# Fitting a helical minibinder to the aromatic and basic surface of TfoX

This site on the alphaproteobacterial competence protein TfoX posed a mixed chemical problem. Aromatic rings and methionines lay beside loops rich in lysine and arginine, so a binder had to cover greasy surface without stranding charges away from water.

Target sequence: MDDDTIHELFATLQPITIRRMFGGKGIYADGRICALVLNDELYLKTDCETASRFEAAGARRWTYQREGAAPVAMPYHTVPDEALDDPDIMAGWARLAMGAAIRHGMKKPPGRVKHPAASRNSKTVV

Starting minibinder, 63 residues in three helices: PKWLEFARERVEEIRNNPEYYPYPKDLAVDYLEEFMEDNEMTEKEEFAFFEVYIAGVEEILSQ

Predicted starting complex, target first:
Amino acid sequence: MDDDTIHELFATLQPITIRRMFGGKGIYADGRICALVLNDELYLKTDCETASRFEAAGARRWTYQREGAAPVAMPYHTVPDEALDDPDIMAGWARLAMGAAIRHGMKKPPGRVKHPAASRNSKTVV
Amino acid sequence: PKWLEFARERVEEIRNNPEYYPYPKDLAVDYLEEFMEDNEMTEKEEFAFFEVYIAGVEEILSQ
């Protein structure tokens, strides 16, 4: 999925930033990751408030598969297929993804933002 | 490498403060992105980060 298509799909969340991740792309609005492109498929961030709405619409949850271990369900779901062809439908799902991203940021402990090189230097020994 | 130490520090933070991290697996992408703000990573390293972080979190949750 090219960047121009992503910008069109997320028009209502503009501005967005796109960064390479996992051989695909991470999509950021207001500095918060809200979507991923993995294996050329778009995933929207979800949480406990929104996941069932995505699943009821036929979306699949991203499960991170590991060799020799159970898959891990990640907080992202595919976008429902009709959204890819209808900007008004897409805007609704994108708004749910942004809500999940905002709620997720509210739950993170804030005191970790300070990472001086010295505290990471317990690792420069590698 | 720096990404490995960062992943281990995040797991240790969760181990020491489990009440602040009710869904720690959900932070895998966030921590990867946080590290990538200041550091370049190869695709292989990105997946290795997930492996280390998720394995560490699963160990905590299984205890």

All structures and changes in binding below were computed, and none was checked by experiment. Each candidate was built on the working design, meaning the best variant so far, and compared with it.

## 1. Asn39Tyr

Binder Asn39 sat in a loop and had no lasting contact with TfoX. With Asn39Tyr in place, the target was predicted to be engaged about as well as by the starting design. The tyrosine found no steady partner either, which probably explained the tie, and it was not kept.

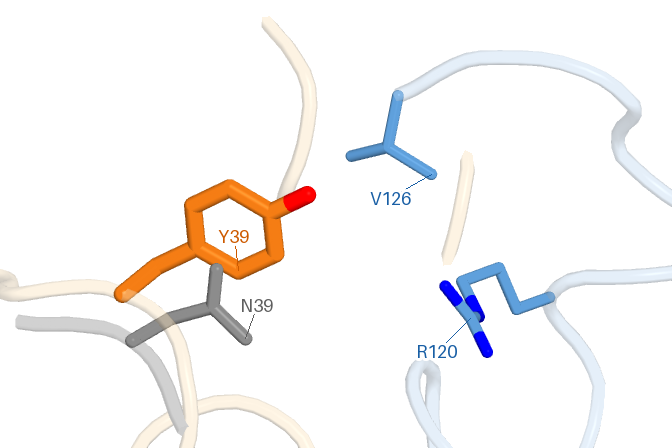
Asn39Tyr, with the old side chain in gray, the new one in orange, and target Arg120 and Val126 in blue. These views use one predicted model apiece and draw its polar contacts as dashes; the text goes by what most predictions agree on, which may be fewer bonds.

## 2. Glu51Asp

In helix 3, binder Glu51 lay against target Tyr64 and hydrogen-bonded to it. Once Glu51Asp was made, the binder was expected to grip more tightly, and this became the working design. Aspartate kept the hydrogen bond and rested against target Arg66. Being one methylene shorter may have positioned the acid better between these two residues.

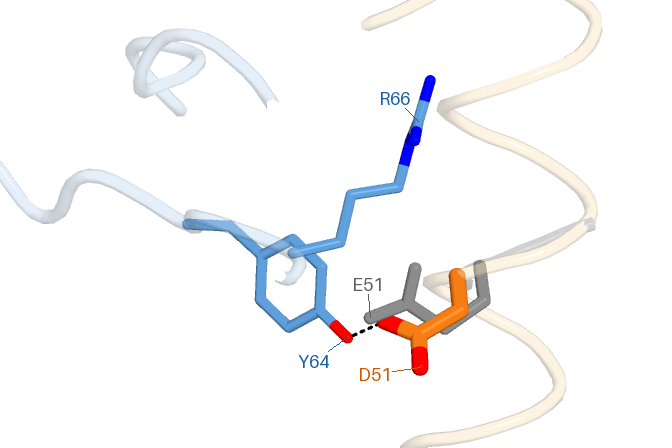
Glu51Asp with target Tyr64 and Arg66.

## 3. Tyr21Arg and Phe50Leu

The binder's loop residue Tyr21 touched target Pro109, while Phe50 in helix 3 met target Phe22, Trp62, Tyr64 and Met74. Predicted binding after both mutations was essentially unchanged, so the pair was not adopted. Arginine had no steady partner, and leucine retained only Phe22 and Tyr64. The tie could have reflected either two harmless changes or opposing effects.

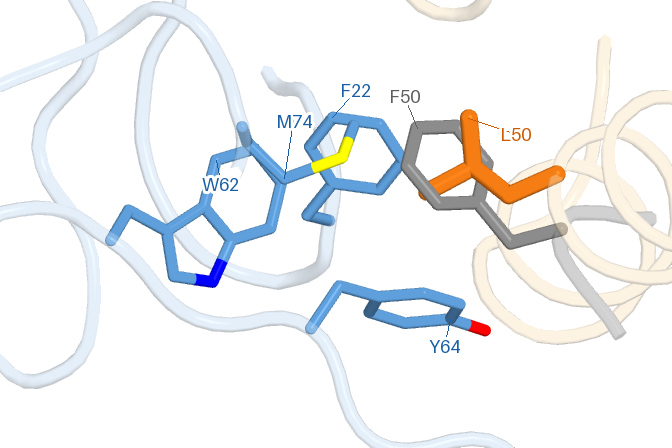
Phe50Leu with target Phe22, Trp62, Tyr64 and Met74.

## 4. Asp30Trp

Binder Asp30, in helix 2, hydrogen-bonded to target His104 and formed a salt bridge with target Lys108. With Asp30Trp in place, modelled engagement was worse than for the working design, which stood. Tryptophan still touched His104, but both polar links disappeared and the binder shifted. A bulky neutral ring seemed ill suited to this basic patch.

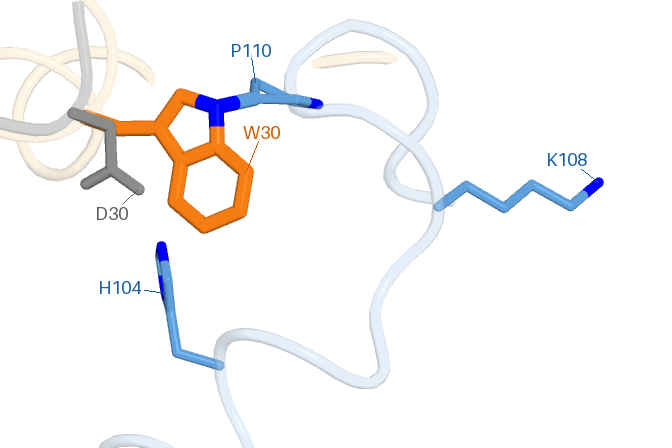
Asp30Trp with target His104, Lys108 and Pro110.

## 5. Val29Tyr

Val29, in the binder's second helix, nestled against target Met21 and Trp62. Once Val29Tyr was made, the predicted grip was far looser, and the mutation was dropped. The binder could no longer be placed reliably, so new contacts could not be assigned. A plausible reading was that the phenol ring overfilled a space suited to valine.

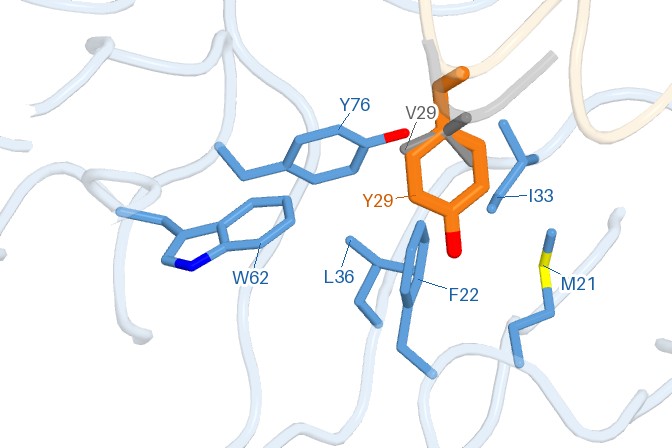
Val29Tyr with target Met21, Phe22, Ile33, Leu36, Trp62 and Tyr76.

## 6. Leu32Phe

Binder Leu32, also in helix 2, leaned on target Met21 and Phe22. Computed binding after Leu32Phe was reduced, so leucine stayed. Phenylalanine reached the same partners, but binder Val29 lost target Met21 and binder Phe47 no longer lay against target Tyr64. The rigid ring may have disturbed its neighbors' fit.

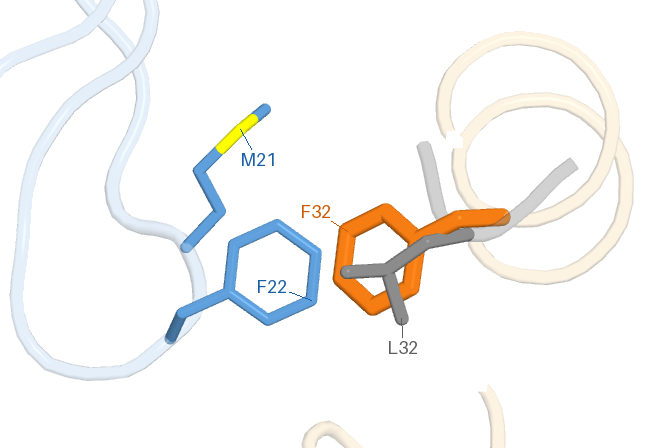
Leu32Phe with target Met21 and Phe22.

## 7. Asp30Asn

This candidate put an amide in place of binder Asp30, the partner of target His104 and Lys108. With Asp30Asn, the target was predicted to be engaged less well, and aspartate was retained. Asparagine preserved the His104 hydrogen bond but not the salt bridge. Since it is nearly the same size as aspartate, the result pointed to lost charge, a cost that tryptophan had shared.

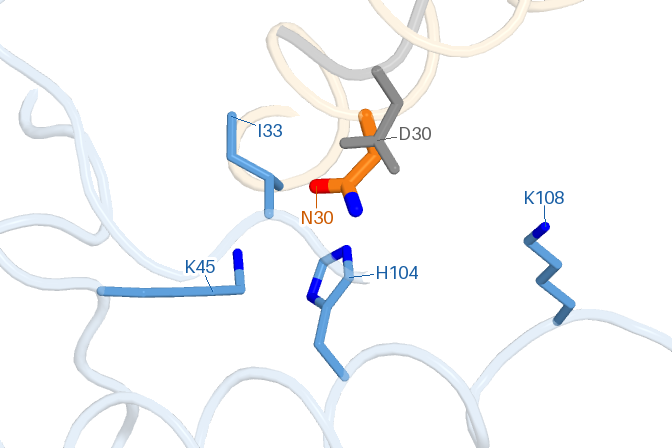
Asp30Asn with target Ile33, Lys45, His104 and Lys108.

## 8. Ala55Gln

Binder Ala55, in helix 3, touched target Arg66. Once Ala55Gln was made, the binder was expected to grip about as tightly as the working design, which remained unchanged. Glutamine met the same arginine without hydrogen-bonding to it, so the longer side chain apparently added little.

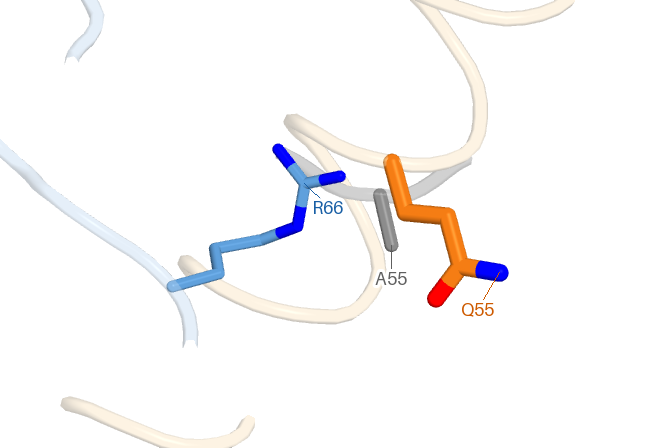
Ala55Gln with target Arg66.

## 9. Glu33Ala and Ile54Leu

Binder Glu33, in helix 2, hydrogen-bonded to target Tyr28, while binder Ile54, in helix 3, only grazed target Val72. Predicted binding after the two mutations improved, and both were carried forward.

Alanine sat against target Tyr28 and Ile33, and leucine reached target Tyr64. Binder Asp30 also switched its salt bridge from target Lys108 to Lys45. Better nonpolar packing was a likely reason, though neither mutation could be credited alone.

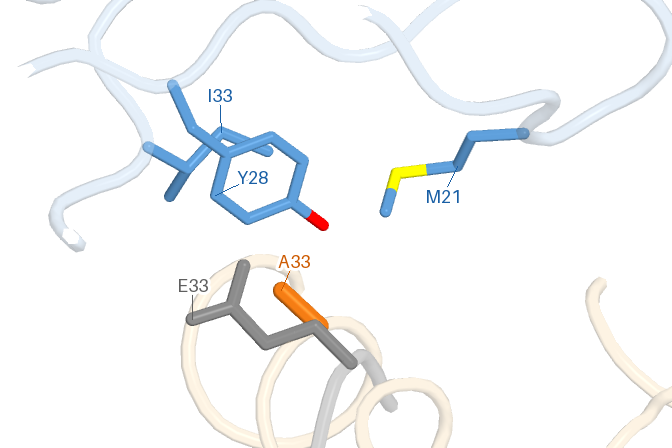
Binder mutation Glu33Ala with target Met21, Tyr28 and Ile33.

## 10. Leu27Gln

Binder Leu27, in helix 2, rested on target His104. With Leu27Gln in place, the target was engaged better in the prediction, and glutamine joined the working design. Its amide hydrogen-bonded to target His104 and Lys108, while binder Asn17 and Tyr20 gained contacts with target Pro109 and Lys108, respectively. This polar patch probably rewarded bonds that a hydrocarbon could not supply.

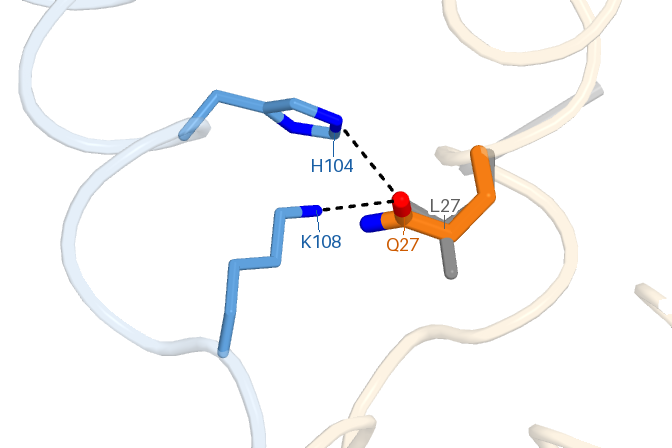
Leu27Gln with target His104 and Lys108.

## 11. Glu43Tyr

Early in helix 3, binder Glu43 lay against target Phe22. Once Glu43Tyr was made, the modelled grip loosened, so glutamate stayed. Tyrosine merely brushed target Arg20, Phe22 and Gly23, and binder Leu32 lost target Met21. Despite having an aromatic neighbor, the new ring apparently could not settle against it.

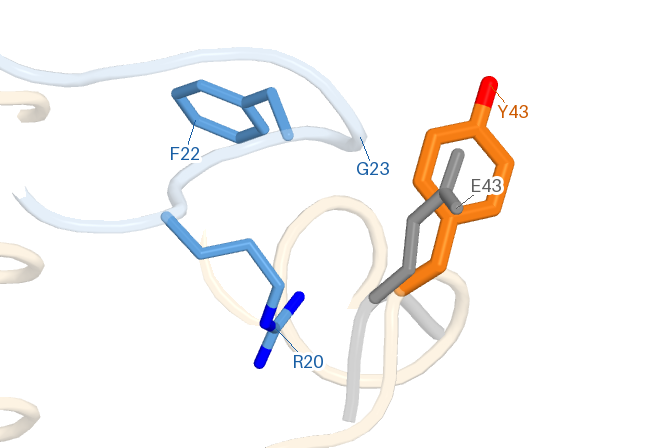
Glu43Tyr with target Arg20, Phe22 and Gly23.

## 12. Asp26Met and Asp51Glu

Binder Asp26, in helix 2, touched target Pro75, while binder Asp51 hydrogen-bonded to target Tyr64 and contacted Arg66. Binding after these mutations was predicted to fall, and neither was kept. Methionine still met Pro75, but the restored glutamate had no persistent partner. That fitted the earlier preference for aspartate at 51, although a cost from methionine could not be excluded.

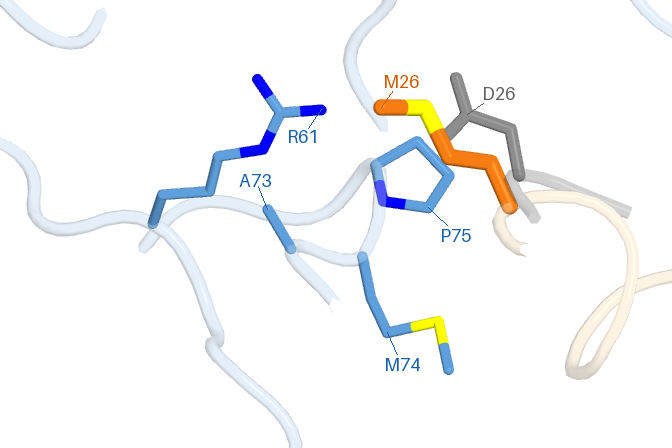
Asp26Met with target Arg61, Ala73, Met74 and Pro75.

## 13. Leu54Gln

Binder Leu54 sat against the ring of target Tyr64. With Leu54Gln in place, computed engagement was poorer, and leucine remained. Glutamine gave up Tyr64 and only skimmed target Val72 and Met74. An amide is costly to remove from water, and these largely nonpolar neighbors probably offered little in return.

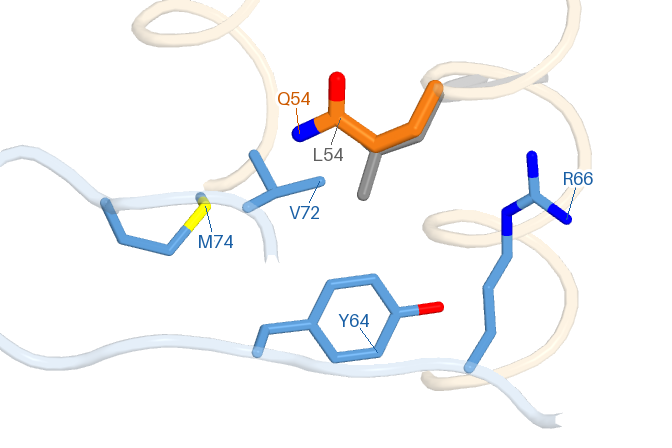
Leu54Gln with target Tyr64, Arg66, Val72 and Met74.

## 14. Tyr21Arg

Binder Tyr21, resting on target Pro109, was now changed alone. Once Tyr21Arg was made, the binder was expected to hold on more loosely, and the mutation was set aside. Arginine hydrogen-bonded to the backbone of target His104 and Lys107 but left the proline. Those bonds seemingly did not repay the lost ring contact, and extra positive charge beside a basic loop may also have hurt.

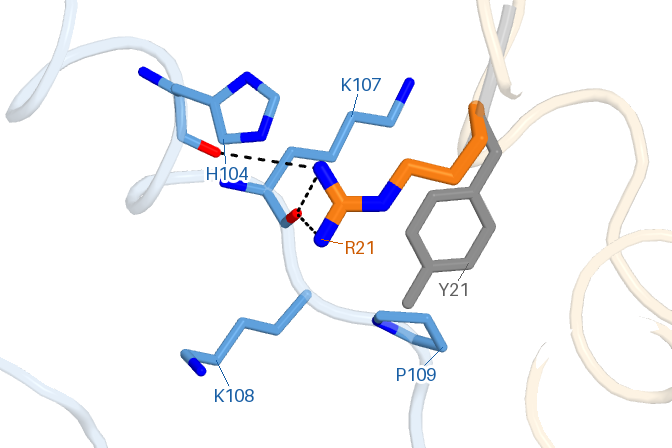
Tyr21Arg with target His104, Lys107, Lys108 and Pro109.

## 15. Phe50Leu

Binder Phe50 still contacted target Phe22, Trp62, Tyr64 and Met74. Predicted binding after Phe50Leu alone improved, making this the working design. Leucine kept only Phe22 and Tyr64, while binder Val29 traded target Ile33 and Leu36 for Phe22, and binder Tyr23 reached target Cys48.

The contacts did not clearly explain the gain, though a smaller side chain may have let the helices settle differently. In candidate 3, Tyr21Arg had possibly cancelled this benefit, albeit in a different background.

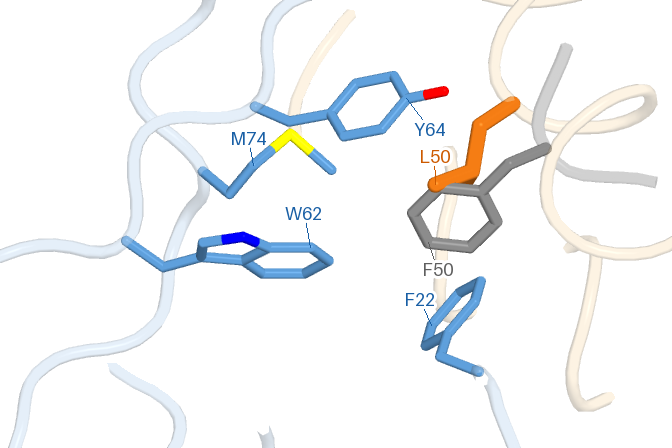
Phe50Leu with target Phe22, Trp62, Tyr64 and Met74.

## 16. Phe6Pro and Glu40Pro

Binder Phe6 lay in helix 1 and binder Glu40 in a loop, and neither had a lasting contact with TfoX. With both mutations in place, the target was predicted to be engaged far worse than by the working design, so the pair was discarded.

Neither proline found a steady partner. Elsewhere, binder Asn17 and Tyr21 both left target Pro109, and binder Tyr23 moved from target Cys48 to His104. Binder Gln27 gained a hydrogen bond to the backbone of that histidine, and binder Val29 regained target Met21. Proline cannot donate the backbone hydrogen bond that a helix needs, so Phe6Pro may have distorted helix 1 and displaced the loop after it. Glu40Pro could also have strained its own loop, and the two effects could not be separated.

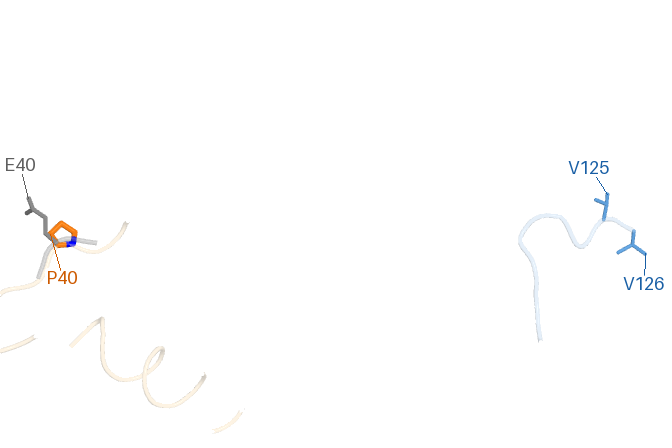
Glu40Pro with target Val125 and Val126.

## What the predictions favored

Candidate 15 was the best overall, with far better predicted binding than the start and a confidently modelled interface. It carried Leu27Gln, Glu33Ala, Phe50Leu, Glu51Asp and Ile54Leu.

Final sequence: PKWLEFARERVEEIRNNPEYYPYPKDQAVDYLAEFMEDNEMTEKEEFAFLDVYLAGVEEILSQ

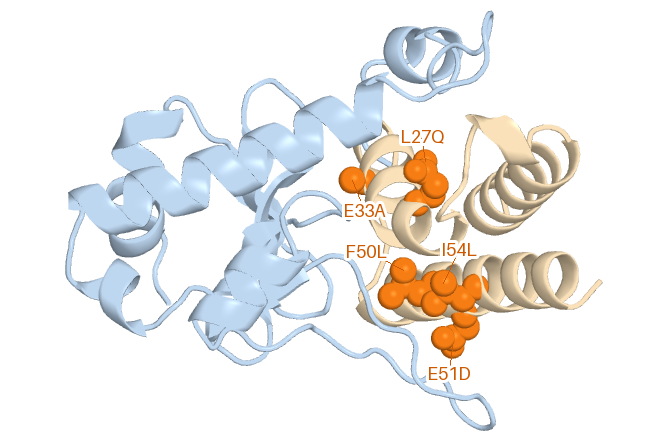
The final complex, with the target in pale blue, the binder in pale orange, and side chains that differ from the start as orange spheres.

At the center, the predictions favored modestly sized aliphatic side chains. Binder Val29, Leu32, Leu50 and Leu54, alongside Phe47, together covered target Phe22, Trp62, Tyr64, Val72 and Tyr76. Binder Ala33 fitted against target Tyr28 and Ile33, although it was only introduced together with Leu54.

Around that center, they favored closely matched polar groups on the binder: an acid at 30 for a target lysine, glutamine at 27 for target His104, and the shorter acid at 51 for target Tyr64 and Arg66. Tyrosine at 21 was preferred to arginine beside target Pro109. Binder Glu34, Glu37 and Glu58 paired with target Arg112, Lys114 and Arg66, respectively, but were never varied.

The predictions argued against the aromatic replacements tried at binder positions 30, 32, 43 and especially 29, against neutralizing 30, and against a polar amide at 54. They also strongly disfavored the pair of prolines at 6 and 40, even though neither position steadily touched the target.